# Side-chain swaps in a nanobody against limonene-1,2-epoxide hydrolase

The target was limonene-1,2-epoxide hydrolase from Burkholderiaceae: MSHDTKTLAEQVVRAFEARDIESMSALLADDVRLEDVPLGAHVGRHAVVEKITDFFGKASTYRWEQQRLIAQGSTAIVERTSHIVLGGKEIRLPMVVILEFDANGKLTLFKDYFDLQTLERQLA

The starting nanobody, numbered sequentially rather than by an antibody scheme, was: EVQLVESGGGLVQPGRSLTLSCAASGFSFSTGVAGWYRQAPGKQRELVAAIFLVRLQYADSVKGRFTISRDNAKNSIYLQMNSLRPEDTALYYCAAVDIRSLDWYWGQGTQVTVSS

Computed backbone of the complex, before any changes:
């Protein structure tokens, strides 16, 4: 069975930017892993939905400035700068996410790489 | 629940020293971003000193006079304030961010008054 990984990745990006929790939850595999590499991970659809919901409750704006998307096999890689307003602070964070999809087209991995010091300095 | 409790403020003469303390419960300073902010009357709150996971940061106006430190065993951060000046007069706040949850926490503040 084959799914267009680029299309799946674009669906994930759209759900995040739209803050659409129900659409995001529907895209997740039961055993999905969401990892912010410098900080830690959440495993399972319920835990991941809770984390995303909490984040959207804290971020007053959230936008991806996408630089590139590369898809091969069941893997997509998206390079972007995330634009976030948290607690009134404007954060611009260069990030690379690795997305993995299962045979049913469900997201099994959302692994976000970024520089922790760049985030920390903008929170102060 | 998270609580940050400042202590050590007071009235002091110019040139003297004070140490501010901030003890945390429900939050670990070993894994978070924490610091001291101050607010003088009629001014906006400003960063004085911060402890990040891998580095320290100071406001230019306090460099060489103030030192932030952390004691993980007591789950506390400190601000050693030397050579105090009248312009250091402010309400000093302990603040922390749990990086995992992105929740911000603030103490109630401790007053530092520097006058002759």
């Amino acid at each position: 069975m084959s799914h267009d990984t680029k299309t799946l990745a674009e669906q994930v990006v759209r759900a995040f930017e739209a803050r659409d929790i129900e659409s995001m939850s529907a895209l997740l595999a039961d055993d999905v892993r969401l990892e912010d590499v410098p900080l830690g991970a959440h495993v399972g659809r319920h835990a991941v939905v809770e984390k995303i919901t909490d984040f959207f409750g804290k971020a007053s704006t959230y936008r991806w400035e996408q630089q590139r998307l590369i898809a091969q096999g069941s893997t997509a890689i998206v390079e972007r700068t995330s634009h976030i307003v948290l607690g009134g602070k404007e954060i611009r964070l260069p990030m690379v996410v690795i997305l993995e999809f299962d045979a049913n087209g469900k997201l099994t991995l959302f692994k976000d790489y970024f520089d922790l010091q760049t985030l920390e300095r903008q929170l102060a | 629940e998270v609580q940050l409790v400042e202590s050590g403020g007071g009235l002091v003469q110019p040139g003297r020293s004070l140490t501010l303390s901030c003890a945390a419960s429900g939050f670990s300073f070993s894994t978070g971003v924490a610091g001291w902010y101050r607010q003088a009357p009629g001014k906006q709150r400003e960063l004085v000193a911060a402890i990040f996971l891998v580095r320290l940061q100071y406001a230019d106006s306090v460099k060489g006079r103030f030192t932030i430190s952390r004691d993980n065993a007591k789950n506390s951060i400190y601000l050693q304030m030397n050579s105090l000046r009248p312009e250091d007069t402010a309400l000093y706040y302990c603040a922390a961010v749990d990086i995992r949850s992105l929740d911000w926490y603030w103490g109630q503040g401790t007053q530092v008054t520097v006058s002759s």

Every structure and every verdict on binding here came from computation, with no experimental measurement behind it.

## The CDR3 loop

The first mutant was I99M/D103G, which put a flexible methionine in place of a branched isoleucine and removed an acidic side chain, both in the nanobody's CDR3. The starting design, which served as the reference until something beat it, could not be placed reliably on the target, so neither old residue had known contacts. The modelled interface after I99M/D103G was plausibly less stable, and the pair was dropped. The mutant had no reliable placement either. Both swaps could have loosened the loop, but their effects could not be separated.

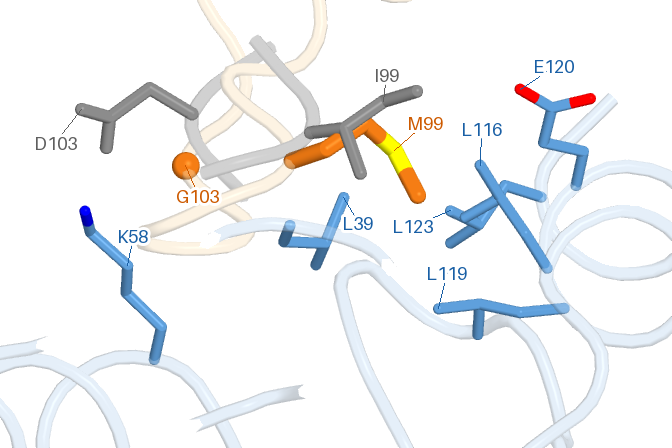
The I99M/D103G swaps, with old side chains in gray, new ones in orange, and target residues including L39, K58, L119 and L123 in blue. Only one of the repeated predictions is pictured each time, with dashes for its possible hydrogen bonds; only those that persist from model to model count as bonds in the text.

S101W replaced a small CDR3 serine, whose partners were likewise unknown, with the largest aromatic side chain. The change was predicted to hurt binding. No trustworthy complex emerged, so it is only a guess that the indole needed more room than this part of the loop allowed.

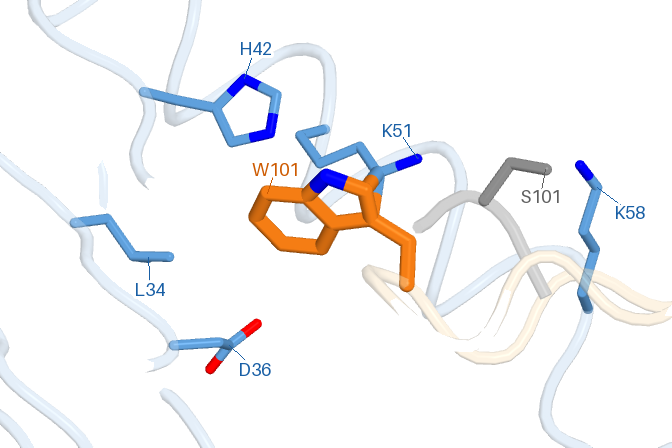
The S101W swap, shown with target L34, D36, H42, K51 and K58.

V97L lengthened a hydrophobic side chain at the base of CDR3 by one carbon. Where this swap was made, the nanobody's expected affinity slipped, and its position on the target stayed unresolved. Valine branches next to the backbone and favors an extended conformation, so it may have supported the start of the loop better than leucine did.

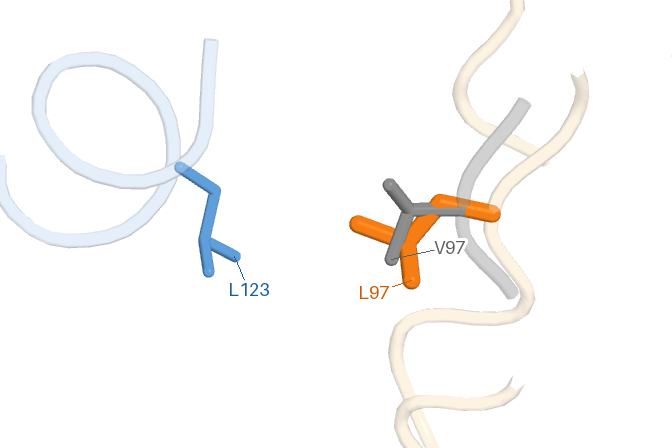
The V97L swap beside target L123.

D103Q returned to the CDR3 aspartate on its own, exchanging it for a longer, neutral amide. The computed interface was plausibly less stable than that of the reference. There were still no dependable contacts to inspect. Glutamine can hydrogen-bond, so the lost charge and the added length were the natural suspects.

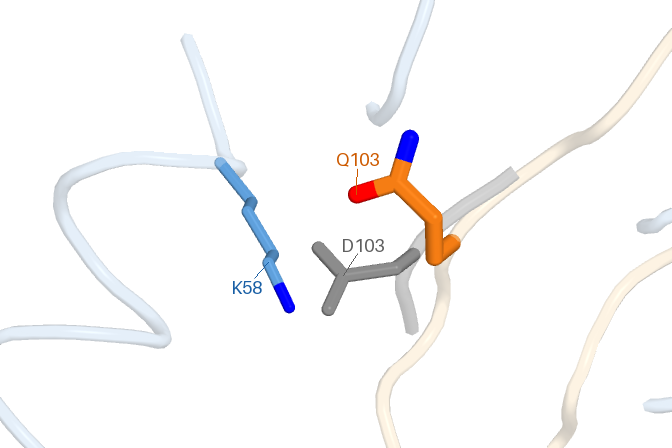
The D103Q swap beside target K58.

D103Y put an aromatic ring with a hydroxyl at the same position. This change hurt predicted binding, again without a settled complex. Tyrosine is common in antibody interfaces, but its broad surface apparently did not make up for whatever the small acid provided.

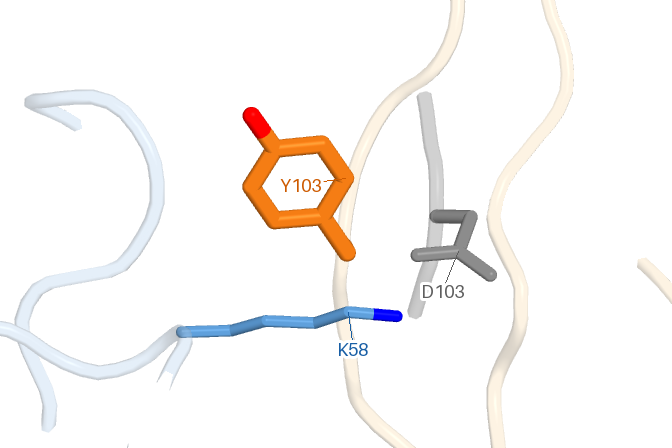
The D103Y swap, with target K58 drawn.

D103E kept the negative charge and moved it one methylene farther from the backbone. With glutamate there, modelled affinity slipped, and the binding geometry remained uncertain. Taken with the glutamine and tyrosine mutants, this suggested that charge alone was not enough and that the short reach of aspartate mattered.

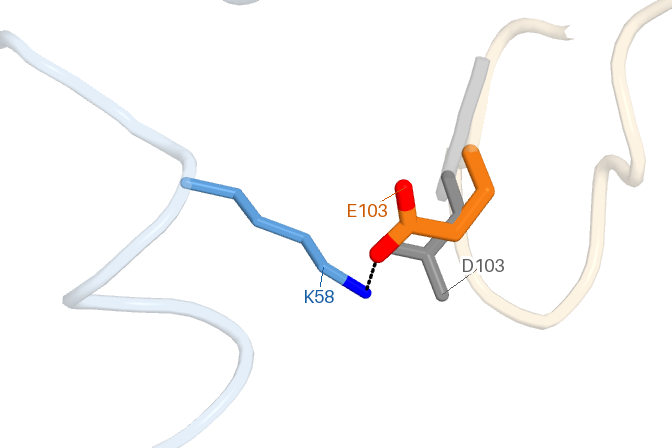
The D103E swap and target K58.

L102V shortened the neighboring CDR3 leucine while keeping it hydrophobic. The predicted interface came out plausibly less stable. No contacts could be assigned, but valine reaches less far and constrains the backbone differently, and either could have spoiled a fit that depended on leucine's shape.

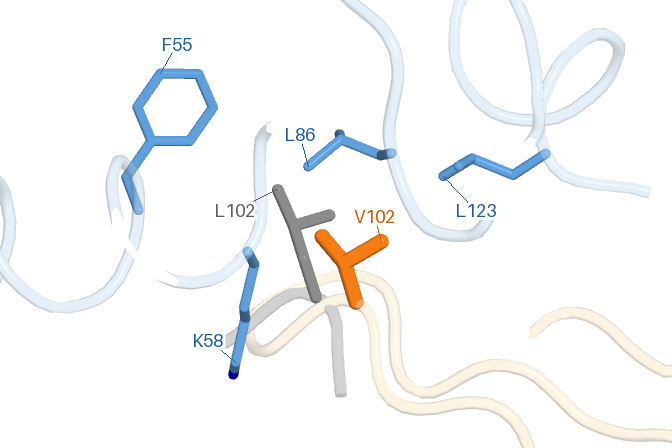
The L102V swap among target F55, K58, L86 and L123.

W104V traded a broad indole late in CDR3 for a small branched side chain. The swap was computed to hurt binding. This mutant also lacked a clear placement, so the loss of a large packing surface, whether against the target or within the nanobody, was only a reasonable inference.

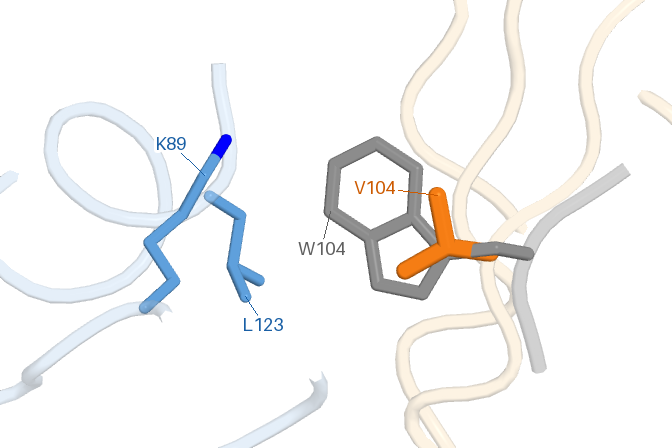
The W104V swap with target K89 and L123.

S101G removed the side chain of the CDR3 serine altogether. Expected affinity slipped with this swap, and the complex was still undefined. Since both tryptophan and glycine fell behind serine, the position may have needed a small residue without glycine's extra backbone freedom. None of these CDR3 swaps was carried forward.

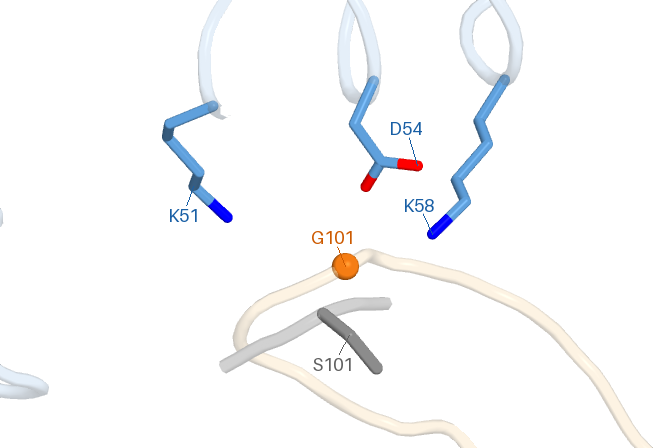
The S101G swap with target K51, D54 and K58.

## The CDR2 loop

F52K/R55H replaced a CDR2 phenylalanine with lysine and a nearby arginine with the shorter, mostly neutral histidine. Neither old residue had assignable contacts in the starting design. The modelled interface was plausibly about as stable as before, and the reference stayed as it was. The mutant could not be placed with confidence either, and a tie between two such uncertain complexes said little about whether these side chains were dispensable.

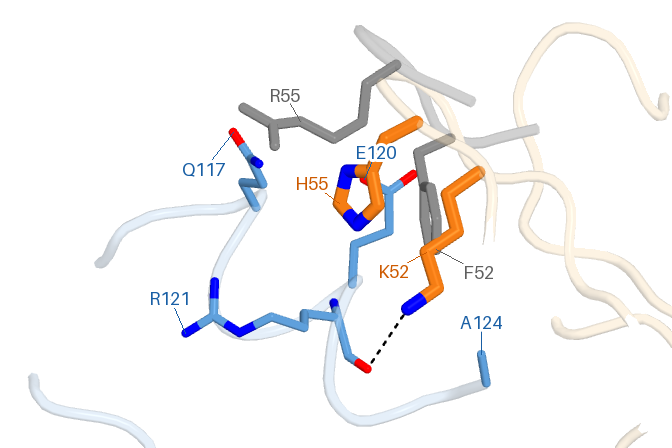
The F52K/R55H swaps with target Q117, E120, R121 and A124.

L53Q exchanged a CDR2 leucine, also without known partners, for a polar amide of similar size. The change was predicted to help binding by a large margin, and this mutant became the reference. The nanobody now took up a defined position, with its Q53 lying against target E120 and hydrogen-bonding to it. E120 is an acidic residue on a target helix. A leucine beside it would shield the carboxylate from water while offering nothing in return, so the gain may have come from removing that mismatch as well as from adding a polar partner.

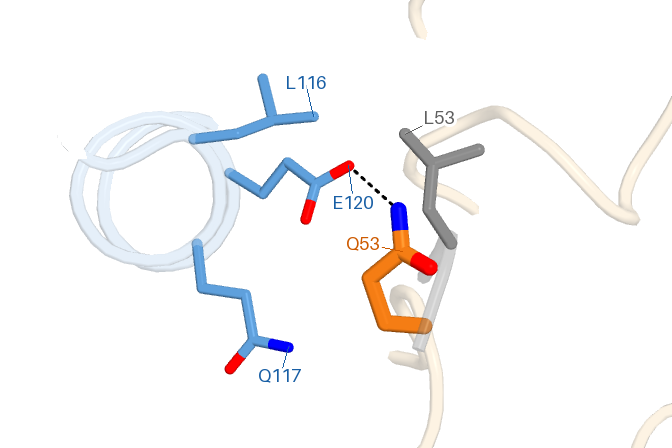
The L53Q swap with target L116, Q117 and E120.

## The loops around target K58 and E120

G32A/D98E, made on the L53Q background, added a methyl group in CDR1 and lengthened an acid in CDR3. Neither G32 nor D98 had been in consistent contact with the target. With the pair in place, predicted affinity climbed, and both swaps were carried into the new reference. A32 and E98 made no lasting target contacts either, but the nanobody's V97 now rested against target L123. That pointed to an indirect effect, perhaps a steadier or slightly shifted loop. Neither swap was tested alone, so the credit belonged to the pair.

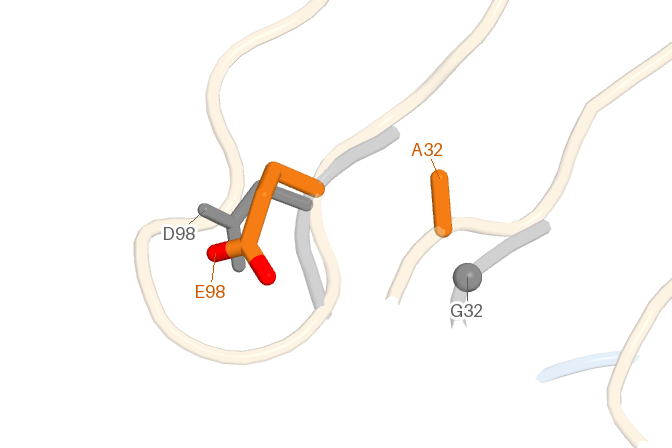
The G32A/D98E swaps, with no target residue near enough to be drawn.

L102F/D103E enlarged two adjacent CDR3 residues. In the reference, L102 sat against the hydrophobic target residues F55 and L86, and D103 formed a salt bridge with target K58. The computed interface after the double swap was plausibly less stable, and the mutant was set aside.

F102 kept the leucine's partners and also reached target L119 and L123, while the nanobody's I99 lost its contact with L119. E103 retained the salt bridge but brought its charge close to target D54, another acid. The ring may have displaced a useful neighbor, and the longer acid may have added repulsion, which would fit the earlier result for D103E alone. Whatever each contributed, touching more target residues at position 102 did not make a better design.

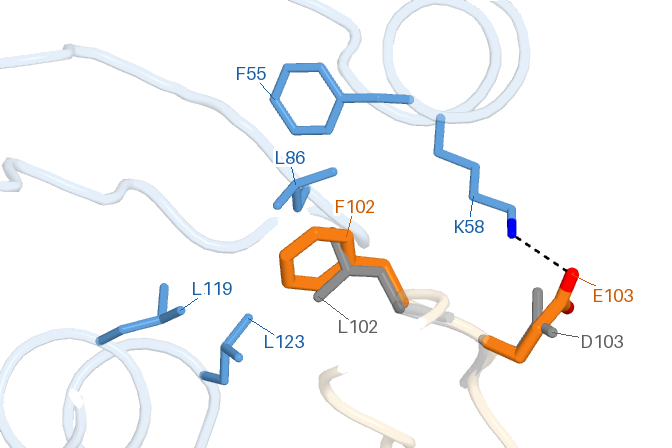
The L102F/D103E swaps with target F55, K58, L86, L119 and L123.

Q53N shortened the CDR2 amide by one methylene, at the position where glutamine both packed against target E120 and hydrogen-bonded to it. The change helped modelled binding, and N53 joined A32 and E98 in the reference. The asparagine only grazed E120, so the contacts did not explain the gain. A shorter polar side chain may simply have been easier to accommodate. With both amides ahead of leucine, polarity at this position looked more important than that particular hydrogen bond.

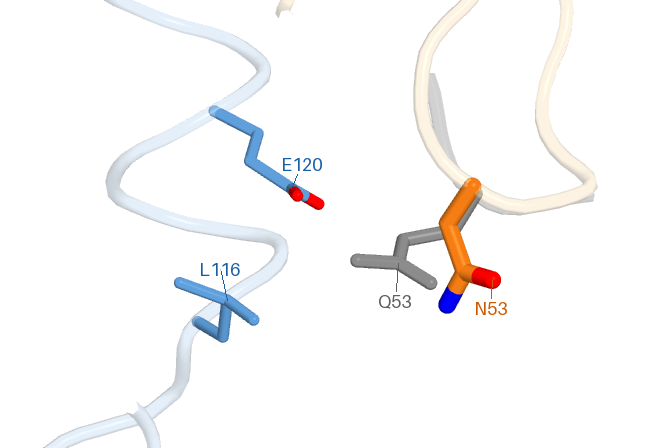
The Q53N swap with target L116 and E120.

## The target surface from Q117 to A124

V33M/D103Q combined a longer hydrophobic residue in CDR1 with a neutral amide in CDR3. V33 had nestled against target E120, L123 and A124, where the helix ends, and D103 had paired with target K58. Where these swaps were made, expected affinity fell steeply, and neither was kept.

M33 touched the same target residues as valine, but Q103 only brushed K58. Elsewhere, the nanobody's F52 lost contact with target R121 and its V97 with target L123, while its R55 gave up a hydrogen bond to target Q117 and gained a salt bridge with E120. Losing the K58 salt bridge probably cost something, as D103Q had already done poorly alone. The scattered changes suggested that methionine might also have nudged the nanobody out of position, although this mutant could not apportion the blame.

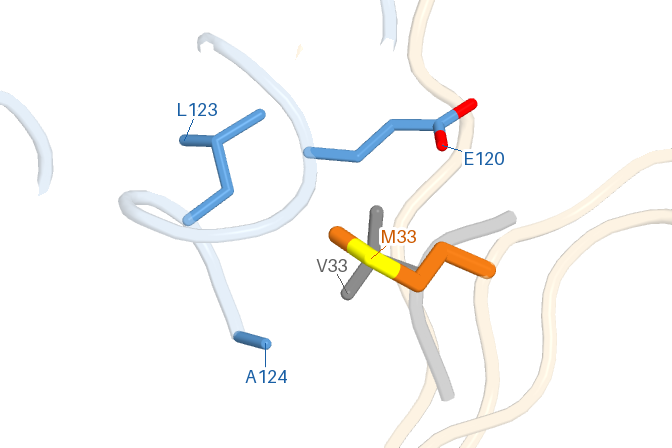
The V33M swap with target E120, L123 and A124.

V33R/S101D introduced a positive charge in CDR1 and a negative one in CDR3. It replaced the valine that lay against target E120, L123 and A124, and the serine that had a backbone hydrogen bond with target K58. The predicted interface was plausibly far less stable, so the reference stood. The mutant could no longer be placed reliably on the target. Arginine might seem a good partner for E120, but it was probably too large for the space valine filled. Aspartate could also have disturbed a position where other replacements for serine had fared badly.

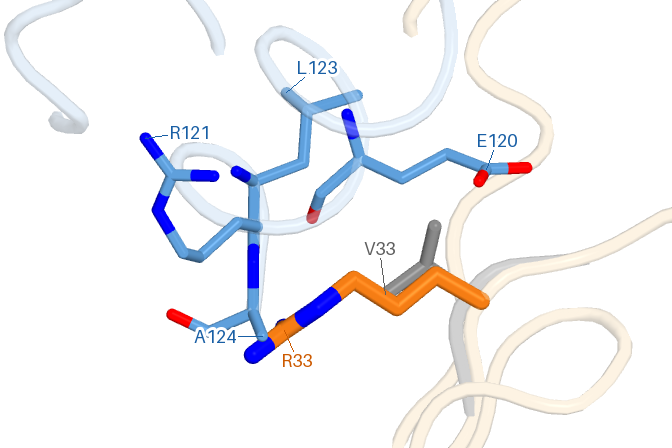
The V33R swap, laid onto the reference's pose, with target E120, R121, L123 and A124.

F52I exchanged a flat CDR2 ring, which had rested against target E120 and R121, for a branched aliphatic side chain. The change was predicted to hurt binding severely and was not retained. I52 still touched both residues and added target A124. However, the nanobody's V33 lost target L123, and its R55 lost both its hydrogen bond and its packing with target Q117, ending up near the positively charged target R121.

The ring probably set the spacing against this helix in a way that let its neighbors make their own contacts. The earlier tie for F52K/R55H had come with a second swap and in a design with no defined fit to lose, which may explain the difference.

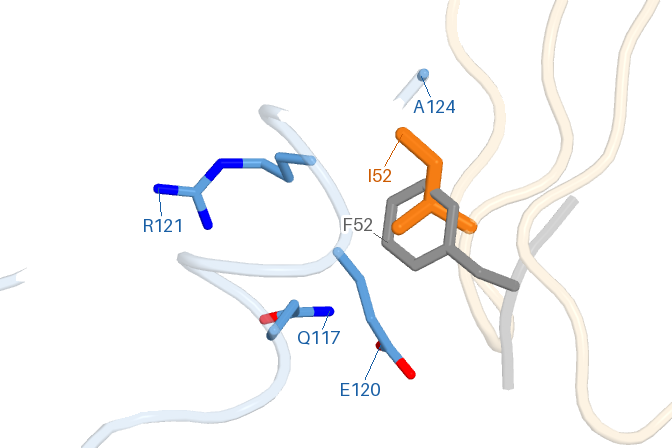
The F52I swap with target Q117, E120, R121 and A124.

V33I added a single carbon to the CDR1 valine that contacted target E120, L123 and A124. With this swap, computed affinity dropped sharply, and the valine stayed. I33 kept the same partners, and the only contact lost was between the nanobody's V97 and target L123. That was a small visible change for so large a penalty, but the same contact had appeared with G32A/D98E and vanished with V33M/D103Q. The likeliest reading was a tight site, in which extra bulk at position 33 held the base of CDR3 away from the target.

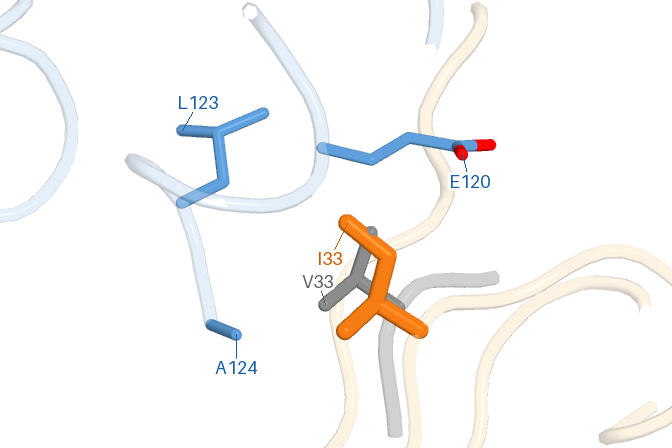
The V33I swap with target E120, L123 and A124.

## The interface as a whole

The best design of the series carried G32A/L53N/D98E. It had a confidently modelled interface and was predicted to bind far better than the start.

Its sequence was: EVQLVESGGGLVQPGRSLTLSCAASGFSFSTAVAGWYRQAPGKQRELVAAIFNVRLQYADSVKGRFTISRDNAKNSIYLQMNSLRPEDTALYYCAAVEIRSLDWYWGQGTQVTVSS

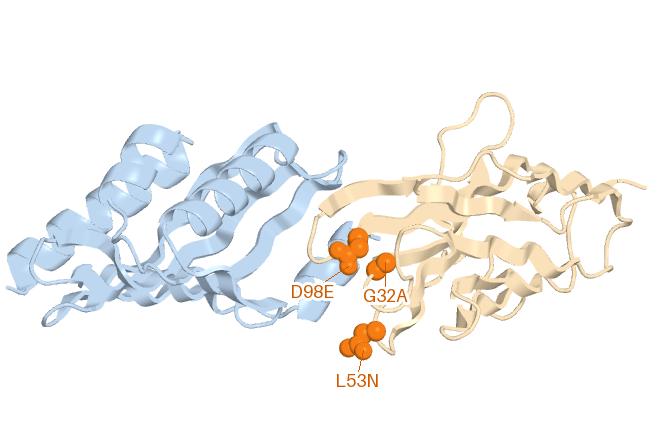
The whole final complex, with the target in pale blue, the nanobody in pale orange, and the side chains that differ from the start as orange spheres.

The predictions favored a binder that fitted closely along the target's Q117 to A124 stretch. That called for a compact valine at nanobody position 33 against target E120, L123 and A124, and an aromatic ring at 52 against target E120 and R121. Around them, the nanobody's R55 hydrogen-bonded to Q117, its V97 met L123, and its framework L47 touched A124. Position 53, beside the acidic E120, did best with a small neutral amide, while A32 and E98 were favored as a pair without steadily touching the target.

In CDR3, the predictions favored hydrophobic side chains of the existing shapes: I99 against target L39 and L119, L102 against target F55 and L86, and W104 against target G87, K89 and L123. Polar contacts tied the loop to the target's K51 to K58 region. R100 made a backbone hydrogen bond with K51 while also leaning on L39, S101 made one with K58, and the short acid D103 formed the salt bridge to K58.

The things to avoid, by these predictions, were extra bulk at nanobody positions 33 and 97, leucine at 53, isoleucine in place of the ring at 52, and trimming 102 or 104 to valine. Serine was best left at 101, and aspartate at 103. Even swaps that look conservative, such as V33I and D103E, were disfavored, so side-chain length and shape deserved as much attention against this target as charge and hydrophobicity.